# Substitutions in a minibinder against a SnoaL-like domain-containing protein

The target was a SnoaL-like domain-containing protein from Pseudomonadota.

Target sequence: MKFNDTAPVMTPAGGVPLWLASLAENATLEATVLKRPIEGRADILAVIKHAVSLYEFQHHSYKGTIGDGLYMESYRSQIQGVPIETVVVAHLNEQGETDSVVINHRPLDAALLFSKLMWERVDERFRDCYLTGPEAAAL

Starting binder: MSEDERVVWYIKPVKVGDDVIFNLERTVYDEDGRVVDVRRFMGIVDLEEAREELDKIVRELEENDFEYEVFLDEPLMRAFEESQ

The predicted pose of the binder on its target:
């Protein structure tokens, strides 16, 4: 699949909030690497700060709205030298706040590595949300 | 990186409650001033640590002779002034 590297910029300096910066208080996060949703701005930020620290960089191939209050971004990155690709879809409510986020990773082996690294880093209360290597092998 | 390319770092912290999201963008311009590459680096720190984190980032950029610009939003500017 080809992505449009010239997609419209949705977050100019000082003007348009990043989906992460505009989380609603009761926002939800779902993801490939999560066994269950994470609910609430504070809890989402608590896990996302570890996620963003894993990315060595983000190189976007798409950022923009896709209609009906939906924002999408797609980017390439690396985690511990392993290439990983991410798609984020966020819904913005009428107040311009993000109330729903879905994050998907590929390929599968990079996603499993991501899940393992998150399990190692997140507060204990979130650890059962992530799949470890031994758990994946038991499926 | 070619010798004809200009690299500028943009530091764009944003206050979200008691957290500050640091958005650093490494932008590469060609000879005509067109953007040819952008890479993003992100981190999140507590508001009380944000001033020190910003100073550390700027010091590192200056020590390495990187061209950079800092953009502070109004809520963060006010928070920094109040903490003086």
């Amino acid at each position: 699949m080809k992505f449009n590297d010239t997609a419209p910029v949705m977050t100019p300096a000082g003007g348009v909030p990043l989906w992460l910066a505009s989380l609603a208080e009761n926002a939800t996060l779902e993801a490939t690497v999560l066994k269950r949703p994470i609910e609430g701005r504070a809890d989402i930020l608590a896990v996302i700060k570890h996620a963003v620290s894993l990315y060595e960089f983000q190189h976007h191939s798409y950022k923009g709205t896709i209609g009906d209050g939906l924002y999408m971004e797609s980017y390439r990155s690396q985690i511990q030298g392993v290439p990983i690709e991410t798609v984020v879809v966020a819904h913005l409510n009428e107040q311009g706040e993000t109330d729903s986020v879905v994050i998907n990773h590929r390929p599968l082996d990079a996603a499993l590595l991501f899940s393992k690294l998150m399990w190692e880093r997140v507060d204990e209360r979130f650890r059962d949300c992530y799949l470890t290597g031994p758990e994946a092998a038991a499926l | 990186m070619s010798e004809d390319e200009r690299v500028v770092w943009y530091i764009k912290p944003v206050k979200v409650g008691d957290d500050v999201i640091f958005n650093l963008e490494r932008t590469v311009y060609d000879e005509d001033g067109r953007v040819v590459d952008v890479r993003r680096f992100m981190g999140i720190v507590d508001l009380e640590e944000a001033r020190e984190e910003l100073d550390k980032i700027v010091r590192e950029l200056e020590e390495n002779d990187f061209e950079y610009e800092v953009f502070l939003d109004e809520p963060l500017m006010r928070a920094f002034e109040e903490s003086q």

All structures here were predicted, and every verdict on binding was computed from their interfaces rather than measured.

## The strand alongside target Gln58

The first mutant combined Asn23→Ala and Arg40→Gln, and predicted affinity decreased sharply from the starting design. Binder Asn23, on strand 3, had only grazed target Leu18. Arg40, on strand 4, had paired its backbone with target Gln58, hydrogen-bonded to Gln58 and His60, and formed a salt bridge with Glu73. The mutant could not be placed reliably on the target, and neither substitution could be singled out as the cause. The starting design remained the running best.

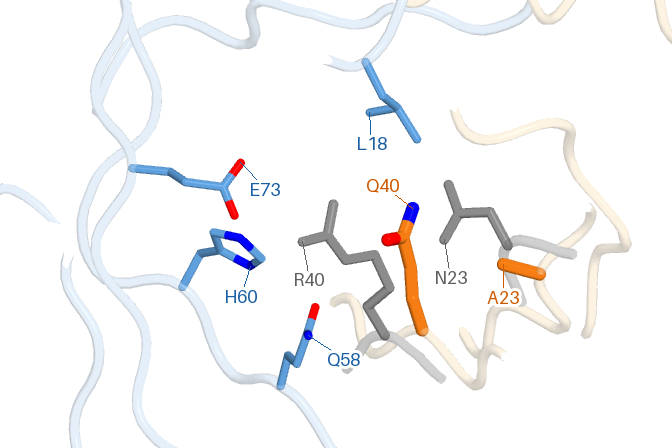
Arg40→Gln and Asn23→Ala, overlaid on the earlier pose near target Leu18, Gln58, His60 and Glu73, with old side chains gray, new ones orange and target residues blue. The close-ups each come from a single predicted structure, whose polar contacts are dashed; the description keeps to bonds found in a majority of the models.

Arg39→Ile gave a better predicted binder and became the running best. The arginine, on strand 4, had rested against target Phe57, whereas isoleucine reached both Phe57 and His59. A hydrophobic, β-branched side chain probably suited both the strand and these rings. The binder also moved, gaining a salt bridge from its Glu25 to target Lys63 and losing the contact between its Phe41 and target Glu56.

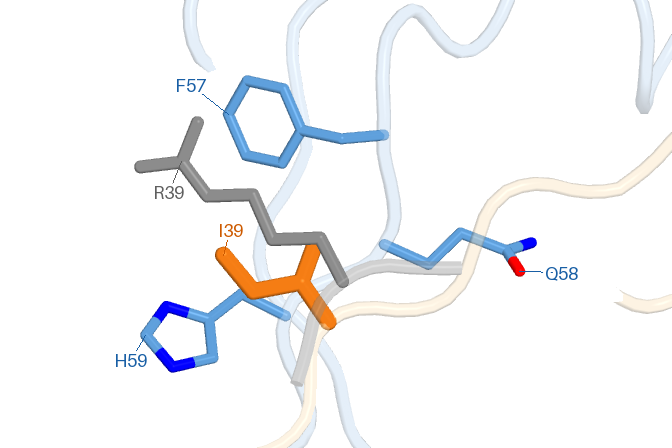
Arg39→Ile beside target Phe57, Gln58 and His59.

With Arg40→Thr, predicted affinity increased, and the substitution was carried forward. Threonine kept the backbone hydrogen bond to target Gln58 but gave up the arginine's side-chain contacts with Gln58, His60 and Glu73. As the binder repositioned, its Val14 and Ile21 met target Val16, its Asn23 hydrogen-bonded to the backbone of target Gly15, and the Glu25 salt bridge opened. The backbone pairing seemed to be what counted here, and threonine, which favors β-strands, may have supported it while letting the sheet settle elsewhere.

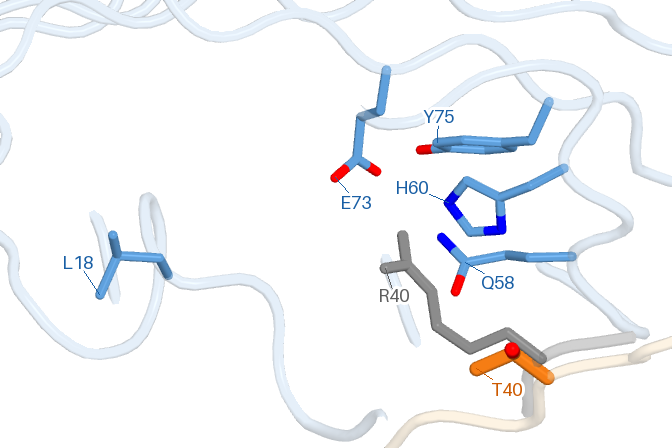
Arg40→Thr near target Gln58, His60, Glu73 and Tyr75.

## The target's Leu45 helix and the binder's second helix

Asp19→Phe together with Gly43→Thr made a better predicted binder, and both joined the running best. Binder Asp19, on strand 3, had only brushed target Leu45 and Lys49, while phenylalanine lay against Leu45 and Ala46. Binder Val16 also gained a contact with target Arg41. Position 43, on strand 4, skimmed target Val52 before and after. Covering a nonpolar helix surface with an aromatic ring was a plausible source of the gain, but threonine may also have steadied the strand, and the two were not separated.

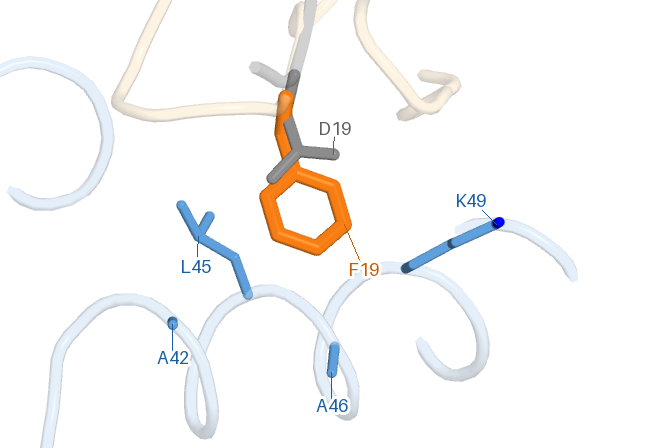
Asp19→Phe among target Ala42, Leu45, Ala46 and Lys49.

Predicted affinity fell steeply with Leu76→Ala, which was dropped. Binder Leu76, in the second helix, had no consistent contact with the target, yet the mutant had no dependable binding pose. Interface contacts did not explain this. The leucine may have helped hold the binder's own fold together.

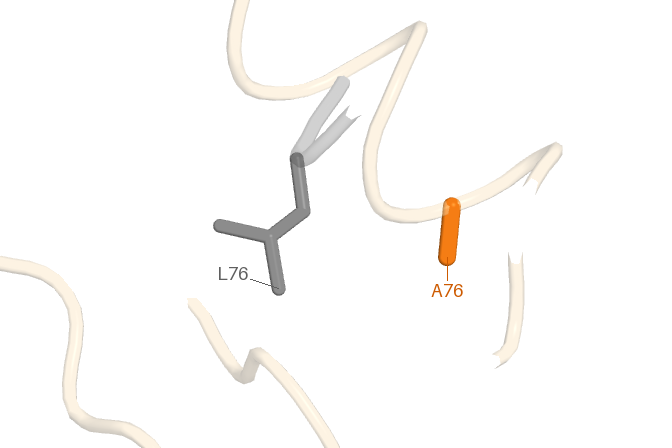
Leu76→Ala, overlaid on the earlier pose, with no target residue close enough to draw.

## Across the face of the binder's sheet

A mutant carrying Phe19→Thr, Val38→Glu, Ile39→Met and Phe41→Tyr was a much poorer predicted binder and was set aside. Binder Thr19 lost the phenylalanine's hold on target Leu45 and Ala46, and the pose changed. On strand 4, Glu38 traded valine's faint contact with target His59 for a salt bridge to Lys63, Met39 still met Phe57 and His59, and Tyr41 touched Glu56 as well as Phe57. The added contacts did not make up the loss. Uncovering the target helix was a likely contributor, though it was not isolated.

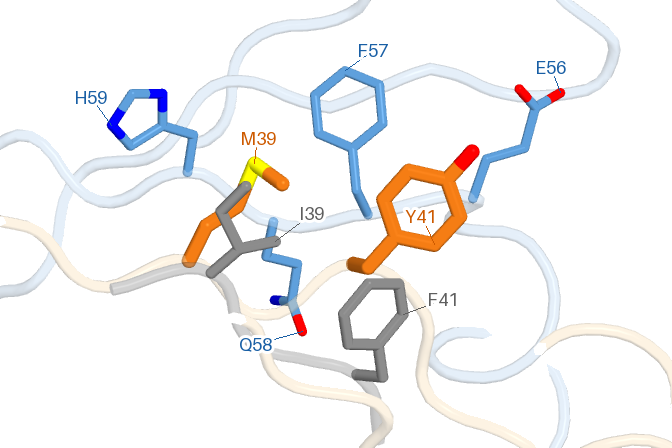
Ile39→Met and Phe41→Tyr along target Glu56, Phe57, Gln58 and His59.

Phe19→Asn, Glu25→Arg, Ile39→Leu and Met42→Gly together caused a large decrease in predicted affinity, and none was kept. In the running best, binder Phe19 covered target Leu45 and Ala46, Glu25 was again paired with Lys63, Ile39 met Phe57 and His59, and Met42 lay against Pro17, Leu20 and Val52. No trustworthy pose emerged for the mutant. It had shed hydrophobic bulk and put a positive charge near a lysine, either of which could have hurt.

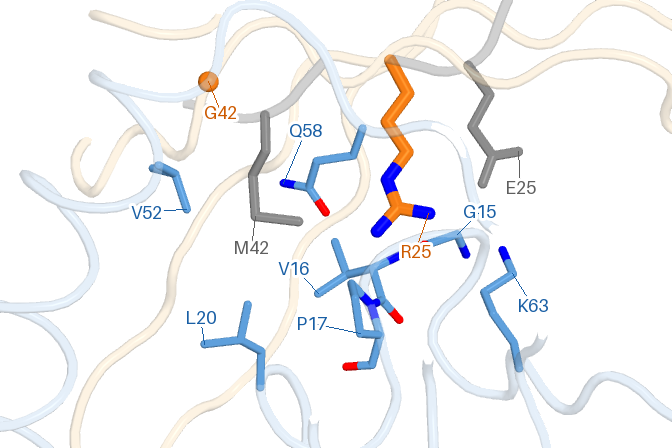
Glu25→Arg and Met42→Gly, overlaid on the earlier pose near target Gly15, Pro17, Leu20, Val52 and Lys63.

The combination of Val14→Ala, Ile21→Thr, Ile44→Glu and Asp46→Gln was a far poorer predicted binder, so the running best stood. Binder Val14 had contacted target Val16, and Ile21 had contacted Val16 and Leu20. On strand 4, binder Ile44 had nestled against target Ile48, Lys49 and Val52, with Asp46 forming a salt bridge to Lys49. The mutant's placement was unreliable. Smaller or more polar side chains probably matched this greasy surface badly, although the blame could not be divided.

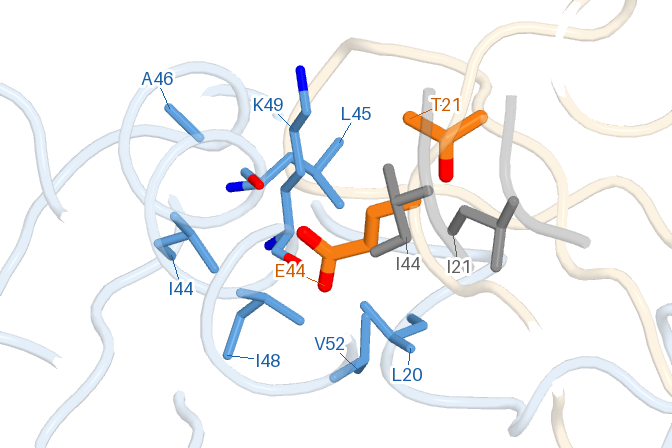
Ile44→Glu and Ile21→Thr in the binder, overlaid on the earlier pose near target Leu20, Leu45, Ile48, Lys49 and Val52.

Binder Val16→Met, on its own, decreased predicted affinity greatly and was not retained. The valine, on strand 2, had fitted against target Ala21, Arg41 and Leu45. Methionine kept only Ala21, and the binder shifted. This spot appeared to suit a compact branched side chain better than a long, flexible one.

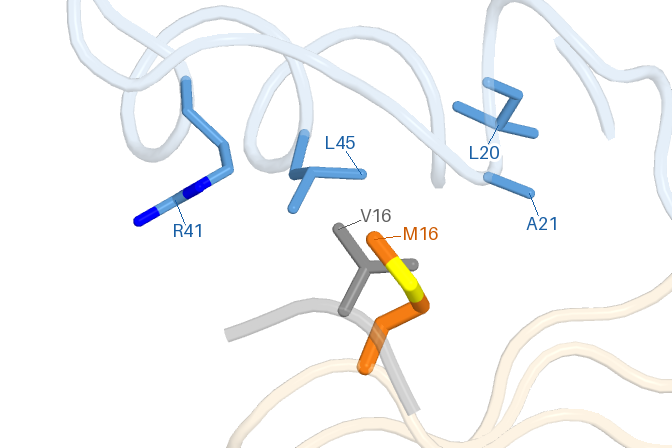
Binder Val16→Met near target Leu20, Ala21, Arg41 and Leu45.

Pairing Val14→Phe with Asp37→Gly produced a much poorer predicted binder, which was discarded. Binder Phe14, on strand 2, contacted target Val16 just as valine had, so its extra bulk found no new partner. Gly37 lost the aspartate's hydrogen bond to target His59 and may also have loosened strand 4. Either substitution could have been responsible.

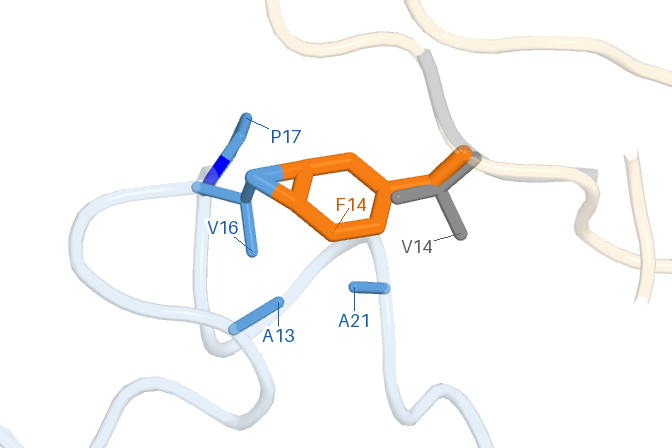
Val14→Phe near target Ala13, Val16, Pro17 and Ala21.

## Around target Val52 and Phe57, and outlying binder sites

Ile39→Val left predicted affinity essentially unchanged, and the running best kept isoleucine. The shorter valine held on to target Phe57 but no longer reached His59. This suggested that a branched hydrophobic residue against Phe57 mattered more than the extra reach.

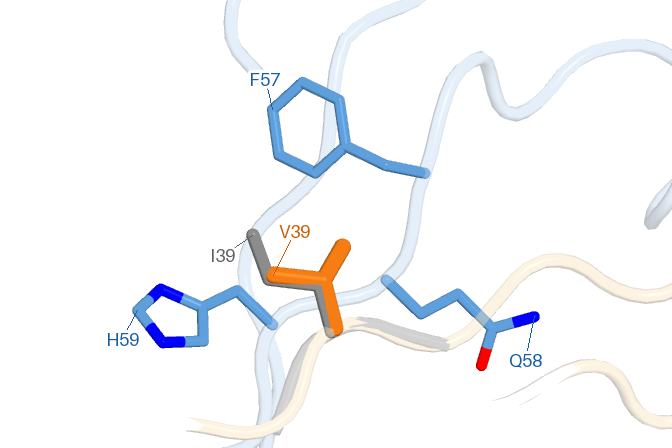
Ile39→Val beside target Phe57, Gln58 and His59.

Predicted affinity increased with Asp4→Gly, Asn23→Ala, Phe41→Lys and Lys56→Arg, and the whole set entered the running best. Binder Phe41 had leaned on target Phe57, whereas Lys41 hydrogen-bonded to the backbone of Val52, Ser53 and Tyr55. These lie where a target helix ends, and the free carbonyls at such a spot suit a lysine's positive tip. Binder Ala23 stayed against target Gly15 and Val16 without the asparagine's hydrogen bond, and the salt bridge from binder Asp46 to target Lys49 disappeared. Binder positions 4, in a loop, and 56, in the first helix, had no lasting target contact either way. Lys41 was the likeliest contributor, but was not tested alone.

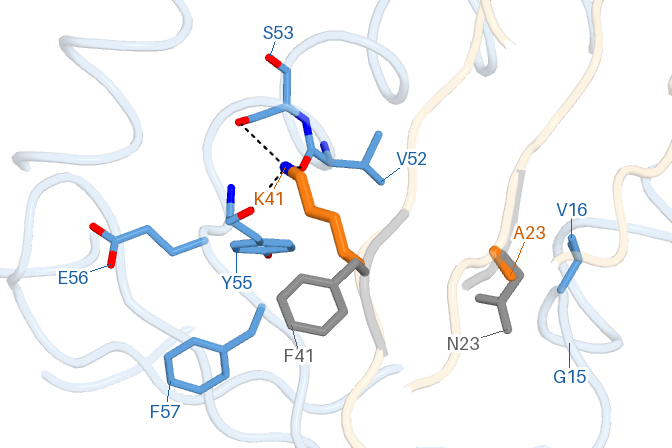
Phe41→Lys and Asn23→Ala with target Gly15, Val16, Val52, Ser53, Tyr55 and Phe57.

Ser2→Lys was neither a better nor a poorer predicted binder and was not adopted. Neither side chain at this loop position, near the binder's N-terminus, engaged the target consistently.

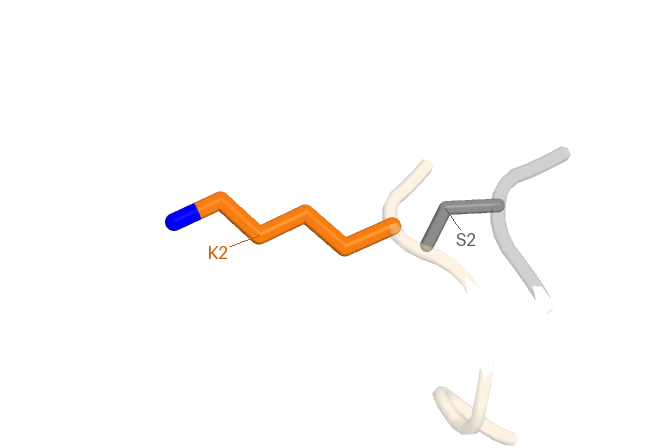
Ser2→Lys, with no target residue near enough to show.

For Gly33→Ser, Ile39→Val, Lys41→Ile and Met42→Gly together, predicted affinity decreased, leaving the running best in place. Binder Ile41 could not make the lysine's hydrogen bonds and only grazed target Glu56 and Phe57. Gly42 lost target Pro17 and Leu20 and scarcely reached Val52. Val39 contacted both Phe57 and His59 this time, and loop position 33 stayed clear of the target. Since Ile39→Val alone had been neutral, the losses at 41 and 42 were the probable causes.

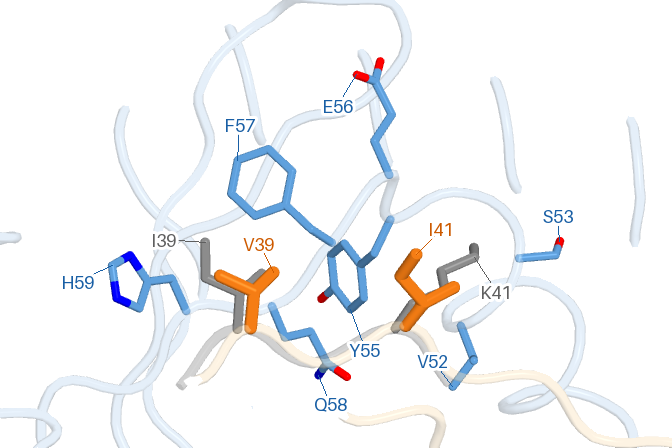
Ile39→Val and Lys41→Ile near target Val52, Ser53, Tyr55, Phe57 and His59.

## The target's Gly15 loop and the Pro17–Leu20 patch

Ile21→Val made no appreciable difference to predicted affinity and was not carried forward. Like isoleucine, valine on strand 3 contacted target Val16 and Leu20. The pose shifted and binder Val35 met target Pro12, with no net benefit. Either branched hydrophobic residue seemed adequate.

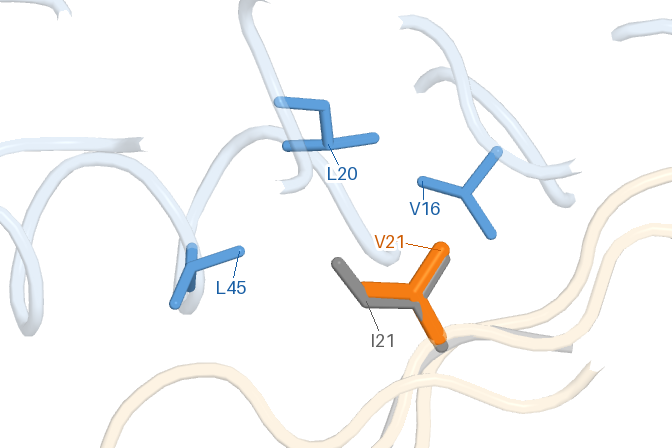
Ile21→Val against target Val16, Leu20 and Leu45.

Predicted affinity held steady with Glu25→Asp, so glutamate stayed. The shorter aspartate, on strand 3, kept the hydrogen bond to the backbone of target Gly15 but lost the salt bridge to Lys63. That charge pair apparently contributed little.

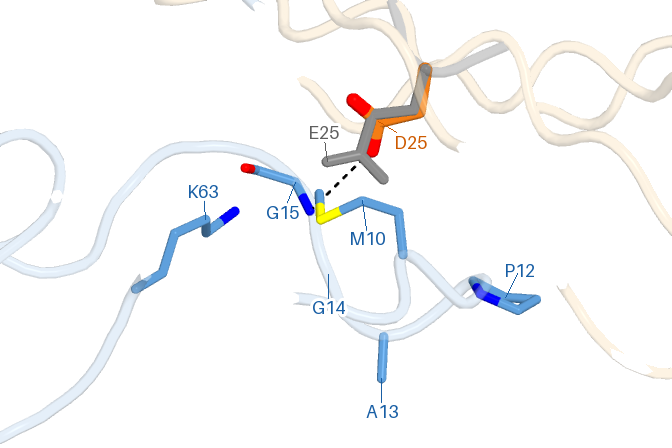
Glu25→Asp near target Gly14, Gly15 and Lys63.

Combining Glu25→Asp with Met42→Leu gave a predicted binder about as good as the running best, which was retained. Binder Asp25 again kept the bond to target Gly15 without the salt bridge, and it also touched Gly14. Leu42 preserved methionine's contacts with target Pro17 and Val52 while exchanging Leu20 for Gln58. A hydrophobic side chain of similar size seemed to fill the space comparably.

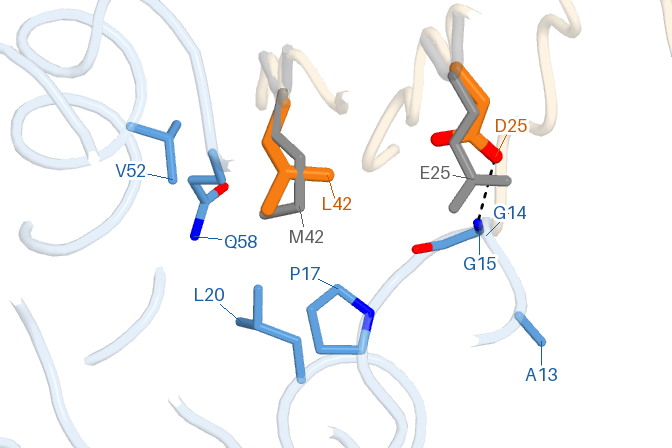
Met42→Leu and Glu25→Asp near target Gly14, Gly15, Pro17, Leu20, Val52 and Gln58.

Tyr10→Arg, Val35→Pro, Met42→Leu and Arg59→Glu left predicted affinity about level and were not taken up. Binder Leu42 again met target Pro17, Val52 and Gln58. Pro35, in a loop, brushed target Pro12, while positions 10, on strand 1, and 59, in the first helix, had no regular target partner. Binder Lys12 gained a contact with target Gly15, and Phe19 lost Ala46, small changes that may have offset each other.

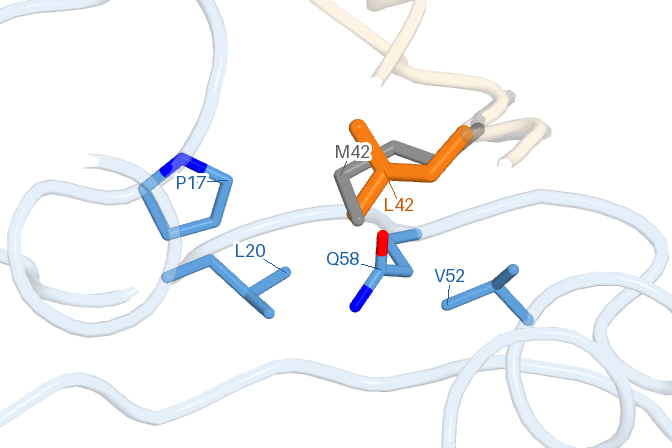
Met42→Leu among target Pro17, Leu20, Val52 and Gln58.

With Tyr29→Lys, Val35→Pro, Met42→Leu and Asn64→Arg, the mutant was a comparable predicted binder and did not replace the running best. Binder positions 29 (strand 3), 35 (loop) and 64 (first helix) made no persistent target contact before or after. Leu42 again swapped target Leu20 for Gln58, and binder Phe19 lost target Ala46, a contact that appeared dispensable.

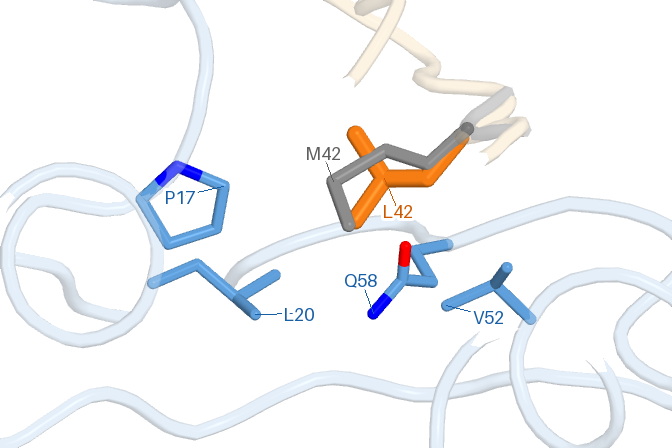
Met42→Leu with target Pro17, Leu20, Val52 and Gln58 around it.

## The interface as a whole

The best design overall carried Asp4→Gly, Asp19→Phe, Asn23→Ala, Arg39→Ile, Arg40→Thr, Phe41→Lys, Gly43→Thr and Lys56→Arg. It was a far better predicted binder than the starting design, with a confidently modelled interface.

Final binder: MSEGERVVWYIKPVKVGDFVIFALERTVYDEDGRVVDVITKMTIVDLEEAREELDRIVRELEENDFEYEVFLDEPLMRAFEESQ

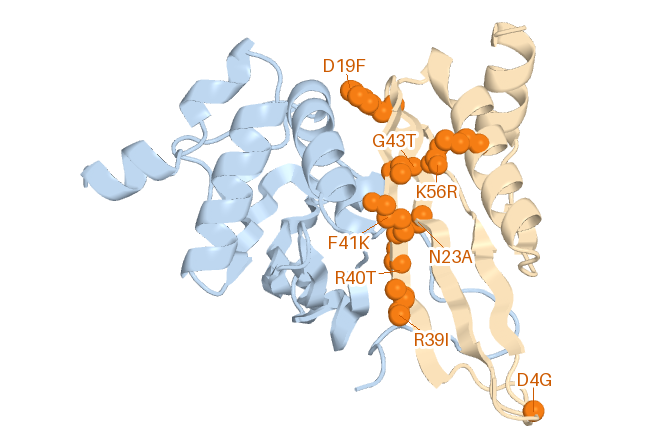
The whole final complex, with the target pale blue, the binder pale orange and side chains that differ from the start as orange spheres.

The predictions favored a binder strand paired backbone to backbone with target Gln58, with threonine preferred over arginine at binder position 40. Beside it, they favored isoleucine or valine at 39 against target Phe57, and methionine or leucine at 42 over Pro17 and Val52. With less certainty, they favored lysine at 41, reaching the backbone at the target's helix end, and aspartate at 37, bonded to His59.

The rest of the favored face was largely hydrophobic. Binder Val16 fitted among target Ala21, Arg41 and Leu45, Phe19 covered Leu45, and Ile44 met Ile48, Lys49 and Val52. Valine at binder position 14 and isoleucine or valine at 21 lay against target Val16, with Ala23 alongside. Either acidic residue served at 25, next to the backbone of target Gly15.

The clearest things to avoid in these predictions were methionine at binder position 16 and alanine in place of Leu76, even though that leucine lay off the interface. Glycine at 37 or 42, and polar residues at 19, 21 or 44, also accompanied poorer predicted binding, though only in combination with other substitutions. Salt bridges came and went with little apparent benefit, so the predictions favored strand pairing and well-fitted nonpolar side chains over additional charge pairs.